Designing a minibinder against a SnoaL-like domain-containing protein

This site asks a binder to satisfy greasy and charged surfaces side by side. The target's strands present Ala37, Thr41, Leu42 and Leu43, while a neighbouring helix carries polar Gln49, acidic Glu52 and basic Arg53 and Arg57. Further along, acidic Glu81 lies among the target's aromatic Tyr17, Tyr100 and Phe112. Covering polar groups strips them of water, a cost usually repaid only if the binder supplies suitable partners.

Target sequence: MHDTDIKRPVREQLDAYNARDIERFMSWWADDCQYYAFPSTLLADGAAQIRERHVERFKEPGLHGRLIKRMVVGNMVVDQEVVTRRFPEGPGEVDVIAIYEVEADKIARAWFKQGTPRIG

Starting binder: GAERITLRTLESLVRQAREIARVVGGMEGELSGEAREAYRDFLEVHREFERRYRALRARGREEVSEAEEELYRRALRVYIRLADKVFPTR

Folding the sequences together gives this model.
Amino acid sequence: MHDTDIKRPVREQLDAYNARDIERFMSWWADDCQYYAFPSTLLADGAAQIRERHVERFKEPGLHGRLIKRMVVGNMVVDQEVVTRRFPEGPGEVDVIAIYEVEADKIARAWFKQGTPRIG
Amino acid sequence: GAERITLRTLESLVRQAREIARVVGGMEGELSGEAREAYRDFLEVHREFERRYRALRARGREEVSEAEEELYRRALRVYIRLADKVFPTR
């Protein structure tokens, strides 16, 4: 079975995300990690690209991912979140499914699917 | 320590950009406001980045120059901005 907390990298990186702490956030991603828009659009290939993406995102006031539910199956973690952020139409919220594959206590791959934003 | 931009790094971004271009091009008529402007910026930078990458490959160069690193970082920022508006994630 597992002697490792598969959820820990995911939990810790979400906490870092919500603190907008780029160094702590990046410490939970593998060097060769991959980041997708579900199902298969590769948005970032490797930690350097994920960092560049999140340096910009972490400048946003009010940025916050609220965890609703977390599931674990094997080395996969699935989070249901409500994310507060700025959209082209203005500030708002959106439901998100975040899927993570965890290897060696780091996030190796991630997929995100967003619902329809609620503006205002 | 600094991040190293390698030929493999450039190749990866080119492939990502080609996929983004394919998907977003299929929905271009639905883009408006900031997304449409981001797409126009993306096309311009993507064209320049693609051209430079092909020239590098054609000459058999293995090392990435400072100018190529700068173009890579500019391209990455533009690609991220478009992706953020079209492929929402967290």

The binder has 90 residues and meets the target mainly through its first and third helices and its C-terminal tail. Every structure and binding change described here is a computational prediction, not an observation. Each variant is made from, and compared with, the working design, meaning the best so far. Swaps always refer to binder residues.

Q: Ala83, in the third helix, only grazes the target's Leu43 and Arg53. What does Ala83 to Ser do?

A: Predicted binding is stronger, and this becomes the working design. Ser83 hydrogen-bonds to the target's Arg53, and binder Tyr79 gains a bond to the backbone of target Leu42, although binder Thr89 loses its own bond to Arg53. The hydroxyl probably gives the arginine a partner while adding little bulk.

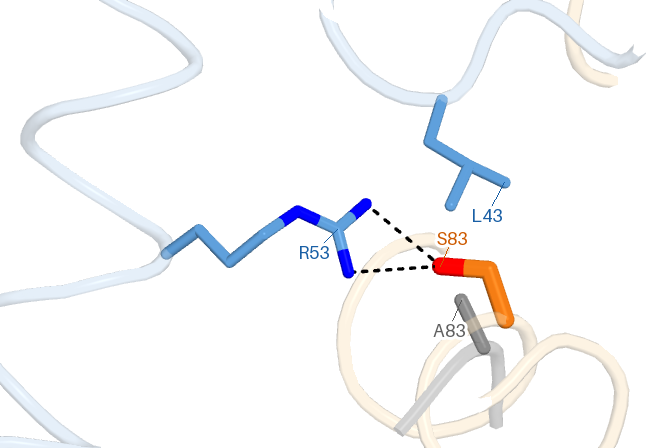
Ala83 to Ser beside target Leu43 and Arg53, with the old side chain gray, the new one orange and target residues blue. These views use one predicted model apiece and draw its polar contacts as dashes; some don't hold up in repeat predictions, and the text doesn't count them.

Q: Leu76, in the third helix, rests against the target's Gln49 and Glu52, and Pro88, in the tail, against its Gln114. What follows from Leu76 to Ser with Pro88 to Leu?

A: The variant is a far poorer predicted binder. Ser76 hydrogen-bonds to target Glu52 and Leu88 still meets Gln114, but binder Gln16 and Tyr79 lose their bonds to the target's backbone. Reduced packing at 76 or a looser tail could be responsible.

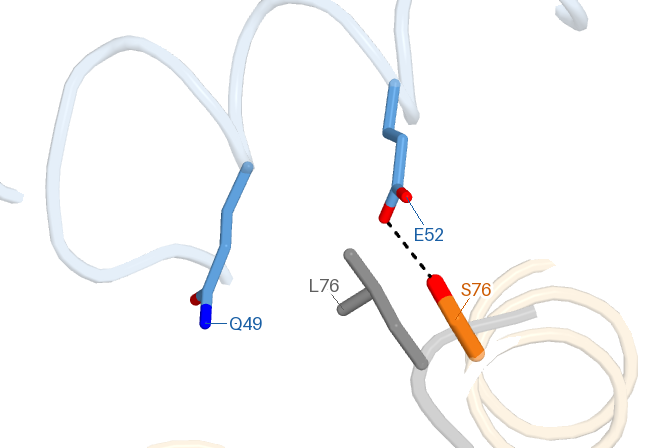
Leu76 to Ser beside target Gln49 and Glu52.

Q: Ser12, in the first helix, hydrogen-bonds to target Asp45, Tyr79 bonds to the backbone of target Leu42, and Pro88 touches target Gln114. How do Ser12 to Asp, Tyr79 to Arg and Pro88 to Lys fare?

A: Together they are predicted to weaken binding greatly. Asp12 has no lasting contact, Arg79 bonds to target Gln49 instead, and Lys88 stays against Gln114. Replacing Asp45's partner with another acid is a plausible cost, though any of the swaps may contribute.

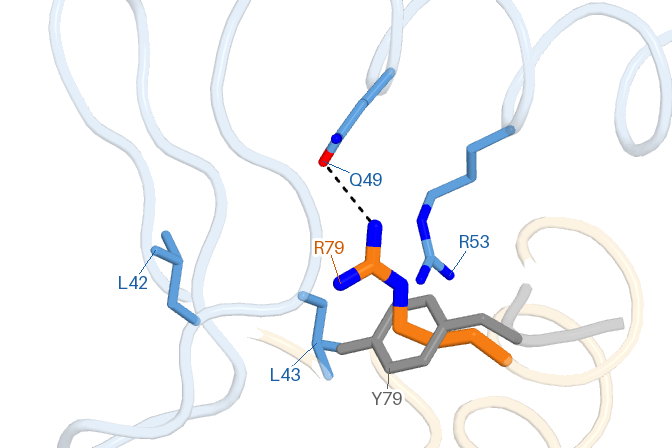
Tyr79 to Arg near target Leu42, Leu43, Gln49 and Arg53.

Q: Glu34, in the second helix, just brushes target Pro88, and Tyr79 bonds to the backbone of target Leu42. What about Glu34 to Asp with Tyr79 to Phe?

A: This is a better predicted binder, and both swaps enter the working design. Asp34 has no steady contact, while Phe79 settles against target Leu43. A purely hydrophobic ring may suit that leucine better than one carrying a hydroxyl, though the swap is not tested alone.

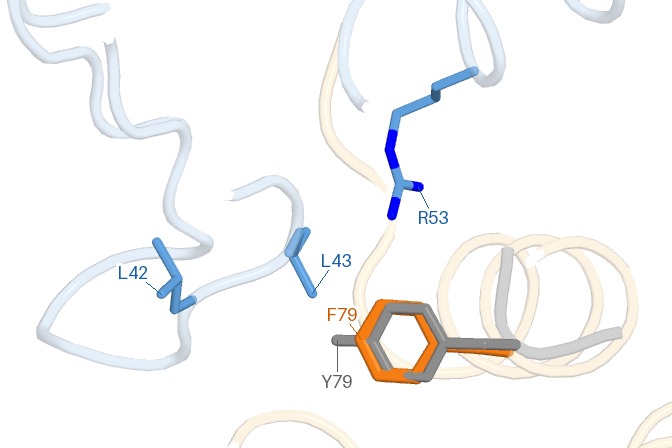
Tyr79 to Phe beside target Leu42, Leu43 and Arg53.

Q: Arg54, in the second helix, makes no steady target contact. Thr89, in the tail, hydrogen-bonds to target Tyr35 and lies against it and Phe112. What comes of Arg54 to Glu with Thr89 to Gly?

A: Predicted binding is about the same, so neither is kept. Glu54 stays off the interface and Gly89 only skims the target, but the backbone of binder Pro88 gains bonds to target Arg57 and Arg85. These may offset the threonine's lost contacts.

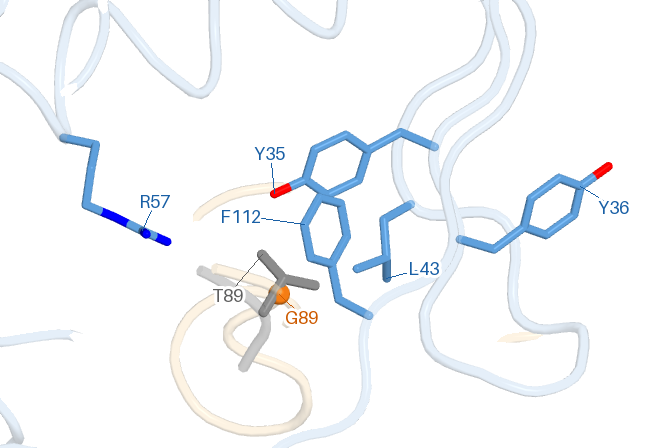
Thr89 to Gly near target Tyr35, Arg57 and Phe112.

Q: In the third helix, Arg77 has no steady contact, Phe79 lies on target Leu43, and Ser83 bonds to target Arg53. What happens with Arg77 to Asn, Phe79 to Tyr and Ser83 to Tyr?

A: By the model, the variant is much less likely to bind. Asn77 grazes target Glu52, Tyr79 has no stable contact, and Tyr83 leans on Leu43 without bonding to Arg53. The bulky ring at 83 may displace its neighbour from the leucine.

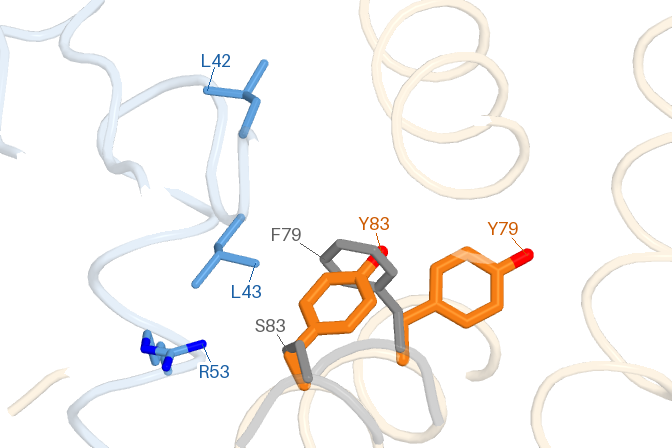
Ser83 to Tyr and Phe79 to Tyr near target Leu42, Leu43 and Arg53.

Q: Thr89 sits against the target's Tyr35 and Phe112, hydrogen-bonding to the tyrosine. What does Thr89 to Arg do alone?

A: It is predicted to impair binding. Arg89 packs against the target's Tyr35, Leu43, Arg53 and Phe112, and its backbone bonds to Gln114, but its positive charge comes close to Arg53 and Arg57. Repulsion probably outweighs the added contact.

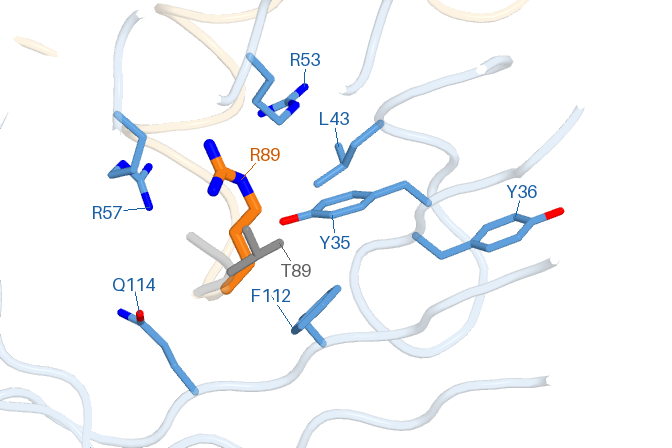
Thr89 to Arg among target Tyr35, Leu43, Arg53, Arg57, Phe112 and Gln114.

Q: Neither Thr9, in the first helix, nor Val86, at the end of the third, touches the target steadily. What is the effect of Thr9 to Val with Val86 to Leu?

A: Predicted binding hardly changes, and the working design stands. Neither new residue engages the target, so the added hydrophobic surface apparently has nothing there to cover.

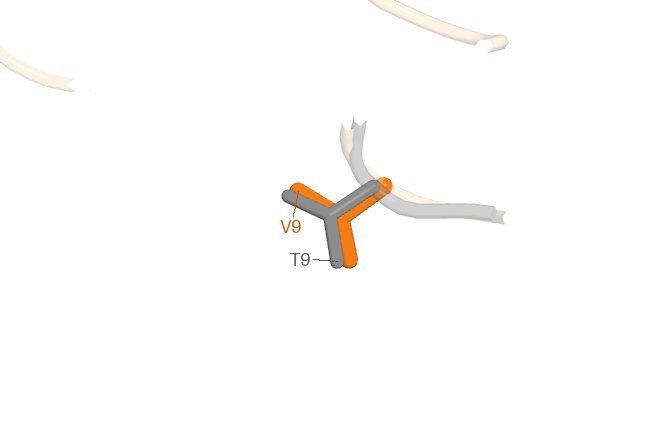
Thr9 to Val, with no target residue close enough to draw.

Q: Leu76 rests on target Gln49 and Glu52, and the tail's Phe87 on target Ala37, Thr41 and Leu43. Terminal Arg90 forms a salt bridge with target Glu81, hydrogen-bonds to Gln13, Tyr17, Arg57 and Tyr100, and packs against Leu14, Tyr17, Val83 and Phe112. What of Leu76 to Pro, Phe87 to Gly and Arg90 to Gln?

A: Predicted binding is far weaker. The model cannot place the binder with confidence, so no new contacts can be described. Proline can disrupt a helix, glycine removes the ring and glutamine removes the charge; their shares cannot be separated.

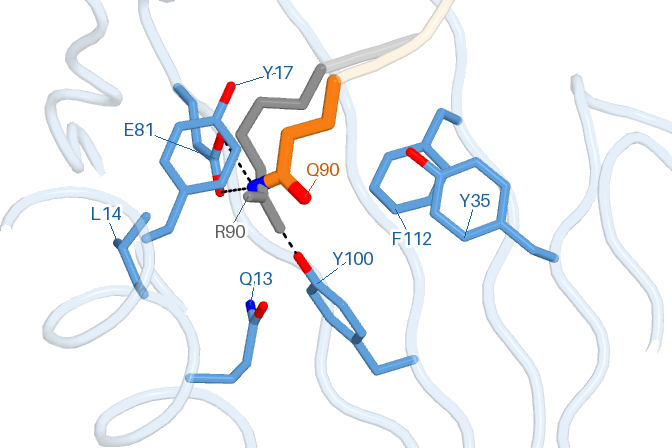
Arg90 to Gln among target Gln13, Tyr17, Glu81, Tyr100 and Phe112.

Q: Arg77 has no steady contact, while Ile80, also in the third helix, lies against target Glu52 and Arg53. How does Arg77 to Asn with Ile80 to Gln compare?

A: The pair makes a much poorer predicted binder. Asn77 holds no contact. Gln80 bonds to the backbone of target Gln49 and still meets Glu52, but leaves Arg53. Isoleucine may be better at covering the nonpolar stems of these charged side chains.

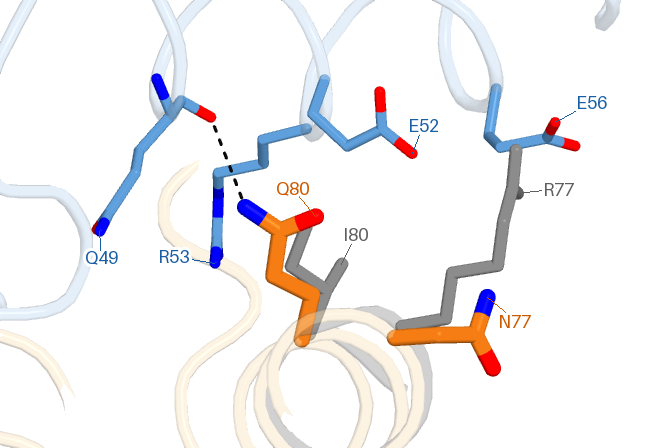
Ile80 to Gln and Arg77 to Asn near target Gln49, Glu52, Arg53 and Glu56.

Q: Ser12 bonds to target Asp45, Glu19 in the first helix grazes target Thr41, and Asp84 in the third forms a salt bridge with target Arg57. What results from Ser12 to Asp, Glu19 to Ala and Asp84 to Glu?

A: The set is predicted to impair binding severely. Glu84 bridges to both target Arg53 and Arg57, and Ala19 loses touch, while Asp12 sits close to the like-charged Asp45. That repulsion is a likely culprit, consistent with the earlier variant carrying Asp12.

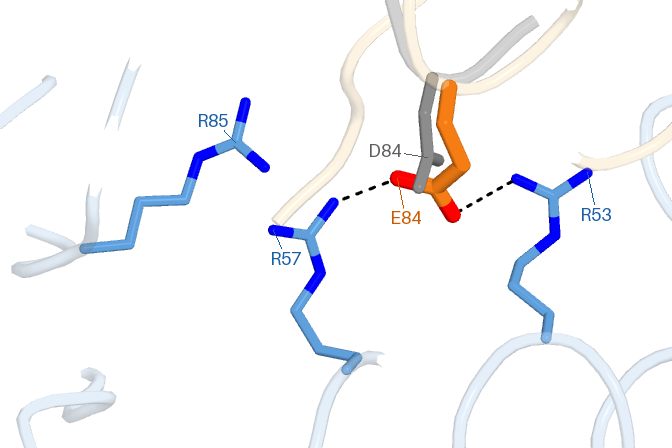
Asp84 to Glu beside target Arg53, Arg57 and Arg85.

Q: Arg4, near the N-terminus, and Asp34 both lack steady target contacts. What do Arg4 to Lys and Asp34 to Glu do?

A: They leave predicted binding essentially level and are not kept. Both preserve charge and stay off the interface. Since Glu34 returns without evident cost, the earlier gain more likely came from Phe79.

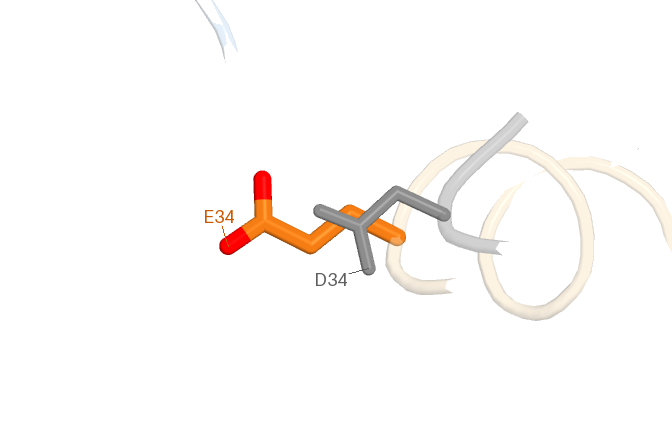
Asp34 to Glu, with no target residue near enough to show.

Q: Val14, in the first helix, has no lasting contact with the target, nor does Arg77. What about Val14 to Ala with Arg77 to His?

A: The variant is about as likely to bind, by the model, and the working design stays. Neither replacement engages the target, which probably explains the tolerance.

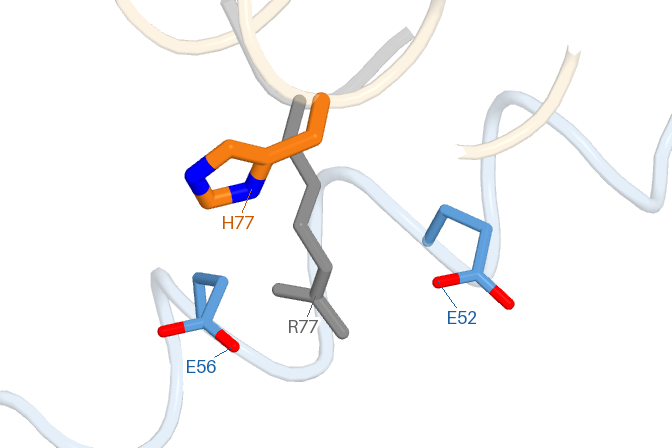
Arg77 to His near target Glu52 and Glu56.

Q: Thr89 bonds to target Tyr35 and packs against it and Phe112. What does Thr89 to Gly do by itself?

A: Predicted binding is much as before, so the swap is not adopted here. The backbones of binder Gly89 and Pro88 bond to target Gln114 and Arg85 respectively, while binder Phe87 leaves target Thr41. The tail seems to trade side-chain contacts for backbone ones roughly evenly.

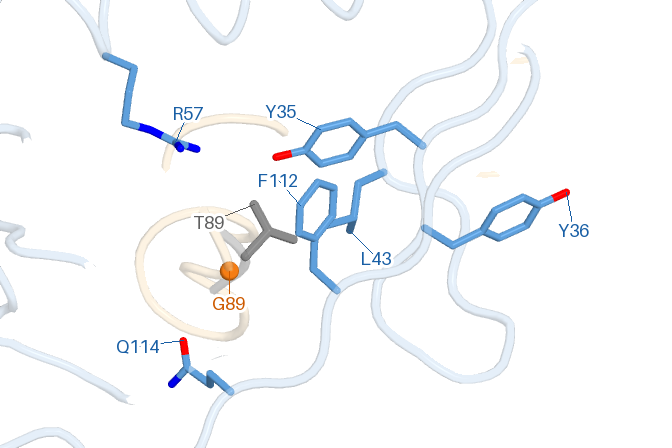
Thr89 to Gly near target Tyr35, Phe112 and Gln114.

Q: Along the third helix, Tyr72 hydrogen-bonds to target Gln49, Phe79 covers target Leu43, and Ile80 meets target Glu52 and Arg53. What follows from Tyr72 to Phe, Phe79 to Tyr and Ile80 to Leu?

A: These modest chemical changes are predicted to weaken binding sharply. Phe72 and Tyr79 have no steady contacts, and Leu80 lies on target Gln49 and Glu52, away from Arg53. Binder Leu76 also loses target Glu52. This helix face appears sensitive to side-chain shape and hydroxyl placement.

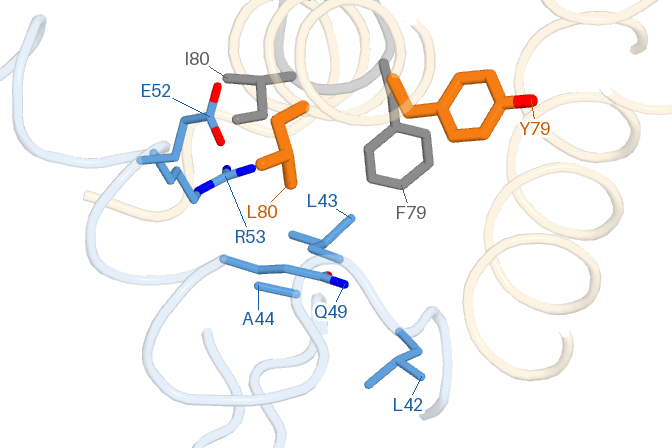
Ile80 to Leu and Phe79 to Tyr near target Leu43, Gln49, Glu52 and Arg53.

Q: Arg77 holds no steady contact with the target. What is the effect of Arg77 to His alone?

A: There is no appreciable change in predicted binding, and arginine stays. His77 is equally unengaged, suggesting that the nearby target acids do not require an arginine here.

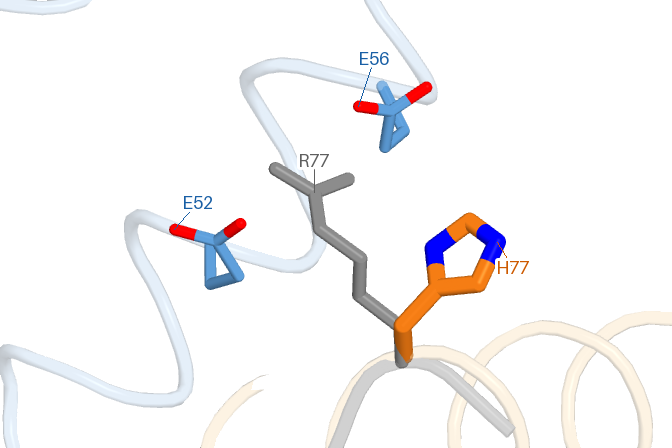
Arg77 to His, with target Glu52 and Glu56 alongside.

Q: Leu76 lies on target Gln49 and Glu52, Arg77 is unengaged, and Asp84 pairs with target Arg57. How do Leu76 to Tyr, Arg77 to Lys and Asp84 to Lys fare?

A: The result is a poorer predicted binder. Tyr76 packs against target Gln49, Glu52 and Arg53 and bonds to the backbone of Leu43, while Lys77 brushes Glu52. Lys84 bonds to the backbone of target Arg53 but brings positive charge near Arg57. Turning a salt bridge into repulsion may cost more than the tyrosine adds.

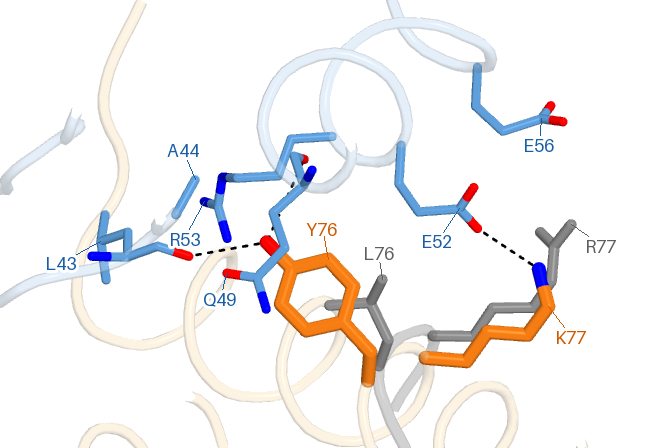
Leu76 to Tyr and Arg77 to Lys near target Leu43, Gln49, Glu52 and Arg53.

Q: Gln16, in the first helix, touches target Leu42 and hydrogen-bonds to Gln49 and the Leu43 backbone. Tyr72 also bonds to target Gln49, and Pro88 meets target Gln114. What comes of Gln16 to Met, Tyr72 to Met and Pro88 to Gly?

A: The model finds this variant far less likely to bind and gives it no reliable placement. Methionine cannot reproduce those hydrogen bonds and glycine may loosen the tail, but no contacts are available to check either idea.

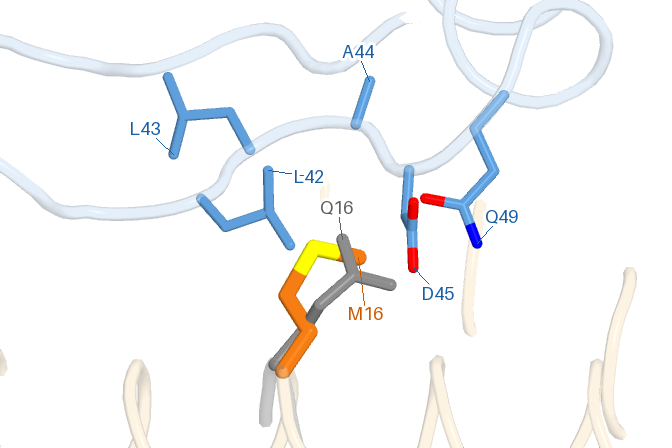
Gln16 to Met, overlaid on the earlier design's pose, near target Leu42, Leu43 and Gln49.

Q: Asp41, in the second helix, and Val86 have no steady contacts, while Thr89 engages target Tyr35 and Phe112. What happens with Asp41 to Arg, Val86 to Leu and Thr89 to Gly?

A: The combination is predicted to strengthen binding, and all three swaps join the working design. Arg41 stays off the interface, while the backbones of Leu86 and Gly89 bond to target Gln114. Binder Pro88 gains a backbone bond to target Arg85 and packs on the target's Phe87, and binder Arg90 moves a backbone bond from target Tyr17 to Tyr35. The tail may be better seated, but no swap earns sole credit: Gly89 and Leu86 were each in neutral variants, and Arg41 is never tested separately.

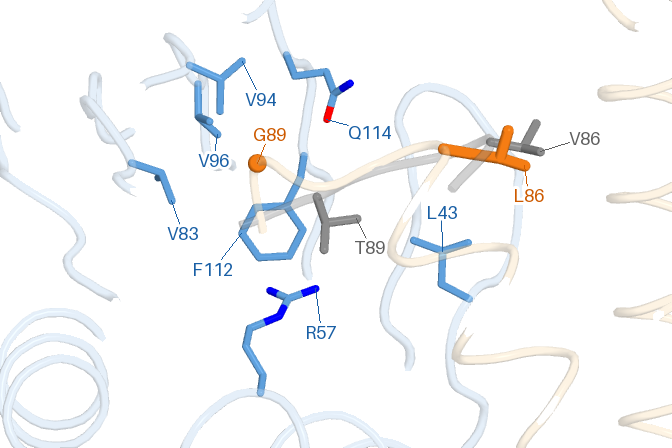
Thr89 to Gly and Val86 to Leu near target Leu43, Arg57, Phe112 and Gln114.

That variant is the best overall, a far better predicted binder than the start, with a confidently modelled interface. It carries Glu34 to Asp, Asp41 to Arg, Tyr79 to Phe, Ala83 to Ser, Val86 to Leu and Thr89 to Gly.

Final binder: GAERITLRTLESLVRQAREIARVVGGMEGELSGDAREAYRRFLEVHREFERRYRALRARGREEVSEAEEELYRRALRVFIRLSDKLFPGR

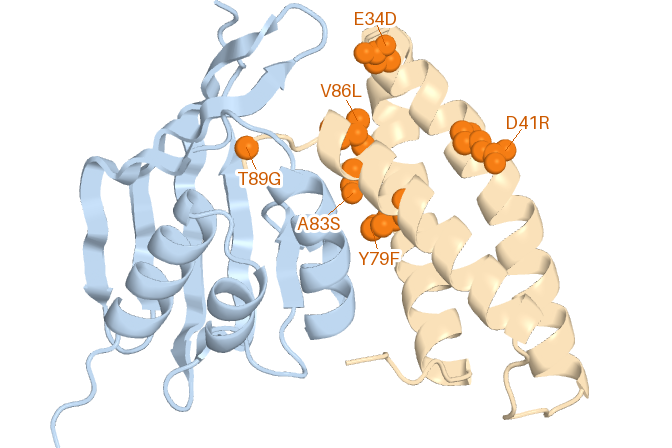
The final complex, with the target pale blue, the binder pale orange and side chains that differ from the start as orange spheres.

For this target, the predictions favor hydrophobic packing framed by well-matched polar groups. Binder Phe79 and Phe87 cover target Leu43, while Leu76 and Ile80 lie along the helix bearing target Gln49, Glu52 and Arg53. Neutral hydrogen-bonding side chains suit the surrounding positions: Ser12 for target Asp45, Gln16 and Tyr72 for target Gln49, and a small Ser83 for target Arg53. An acid at binder position 84 pairs with target Arg57 and Arg85. In the tail, the favored arrangement keeps Pro88, lets the backbone at 86 and 89 bond to target Gln114, and sets Arg90 among the target's aromatics, paired with its Glu81.

The predictions disfavor positive charge at binder position 89 and, on evidence from combined swaps only, a base at 84, an acid at 12, a bulky ring at 83, and polar replacements at 76, 79 or 80. Extra contacts are not enough when they bring like charges together or displace good packing.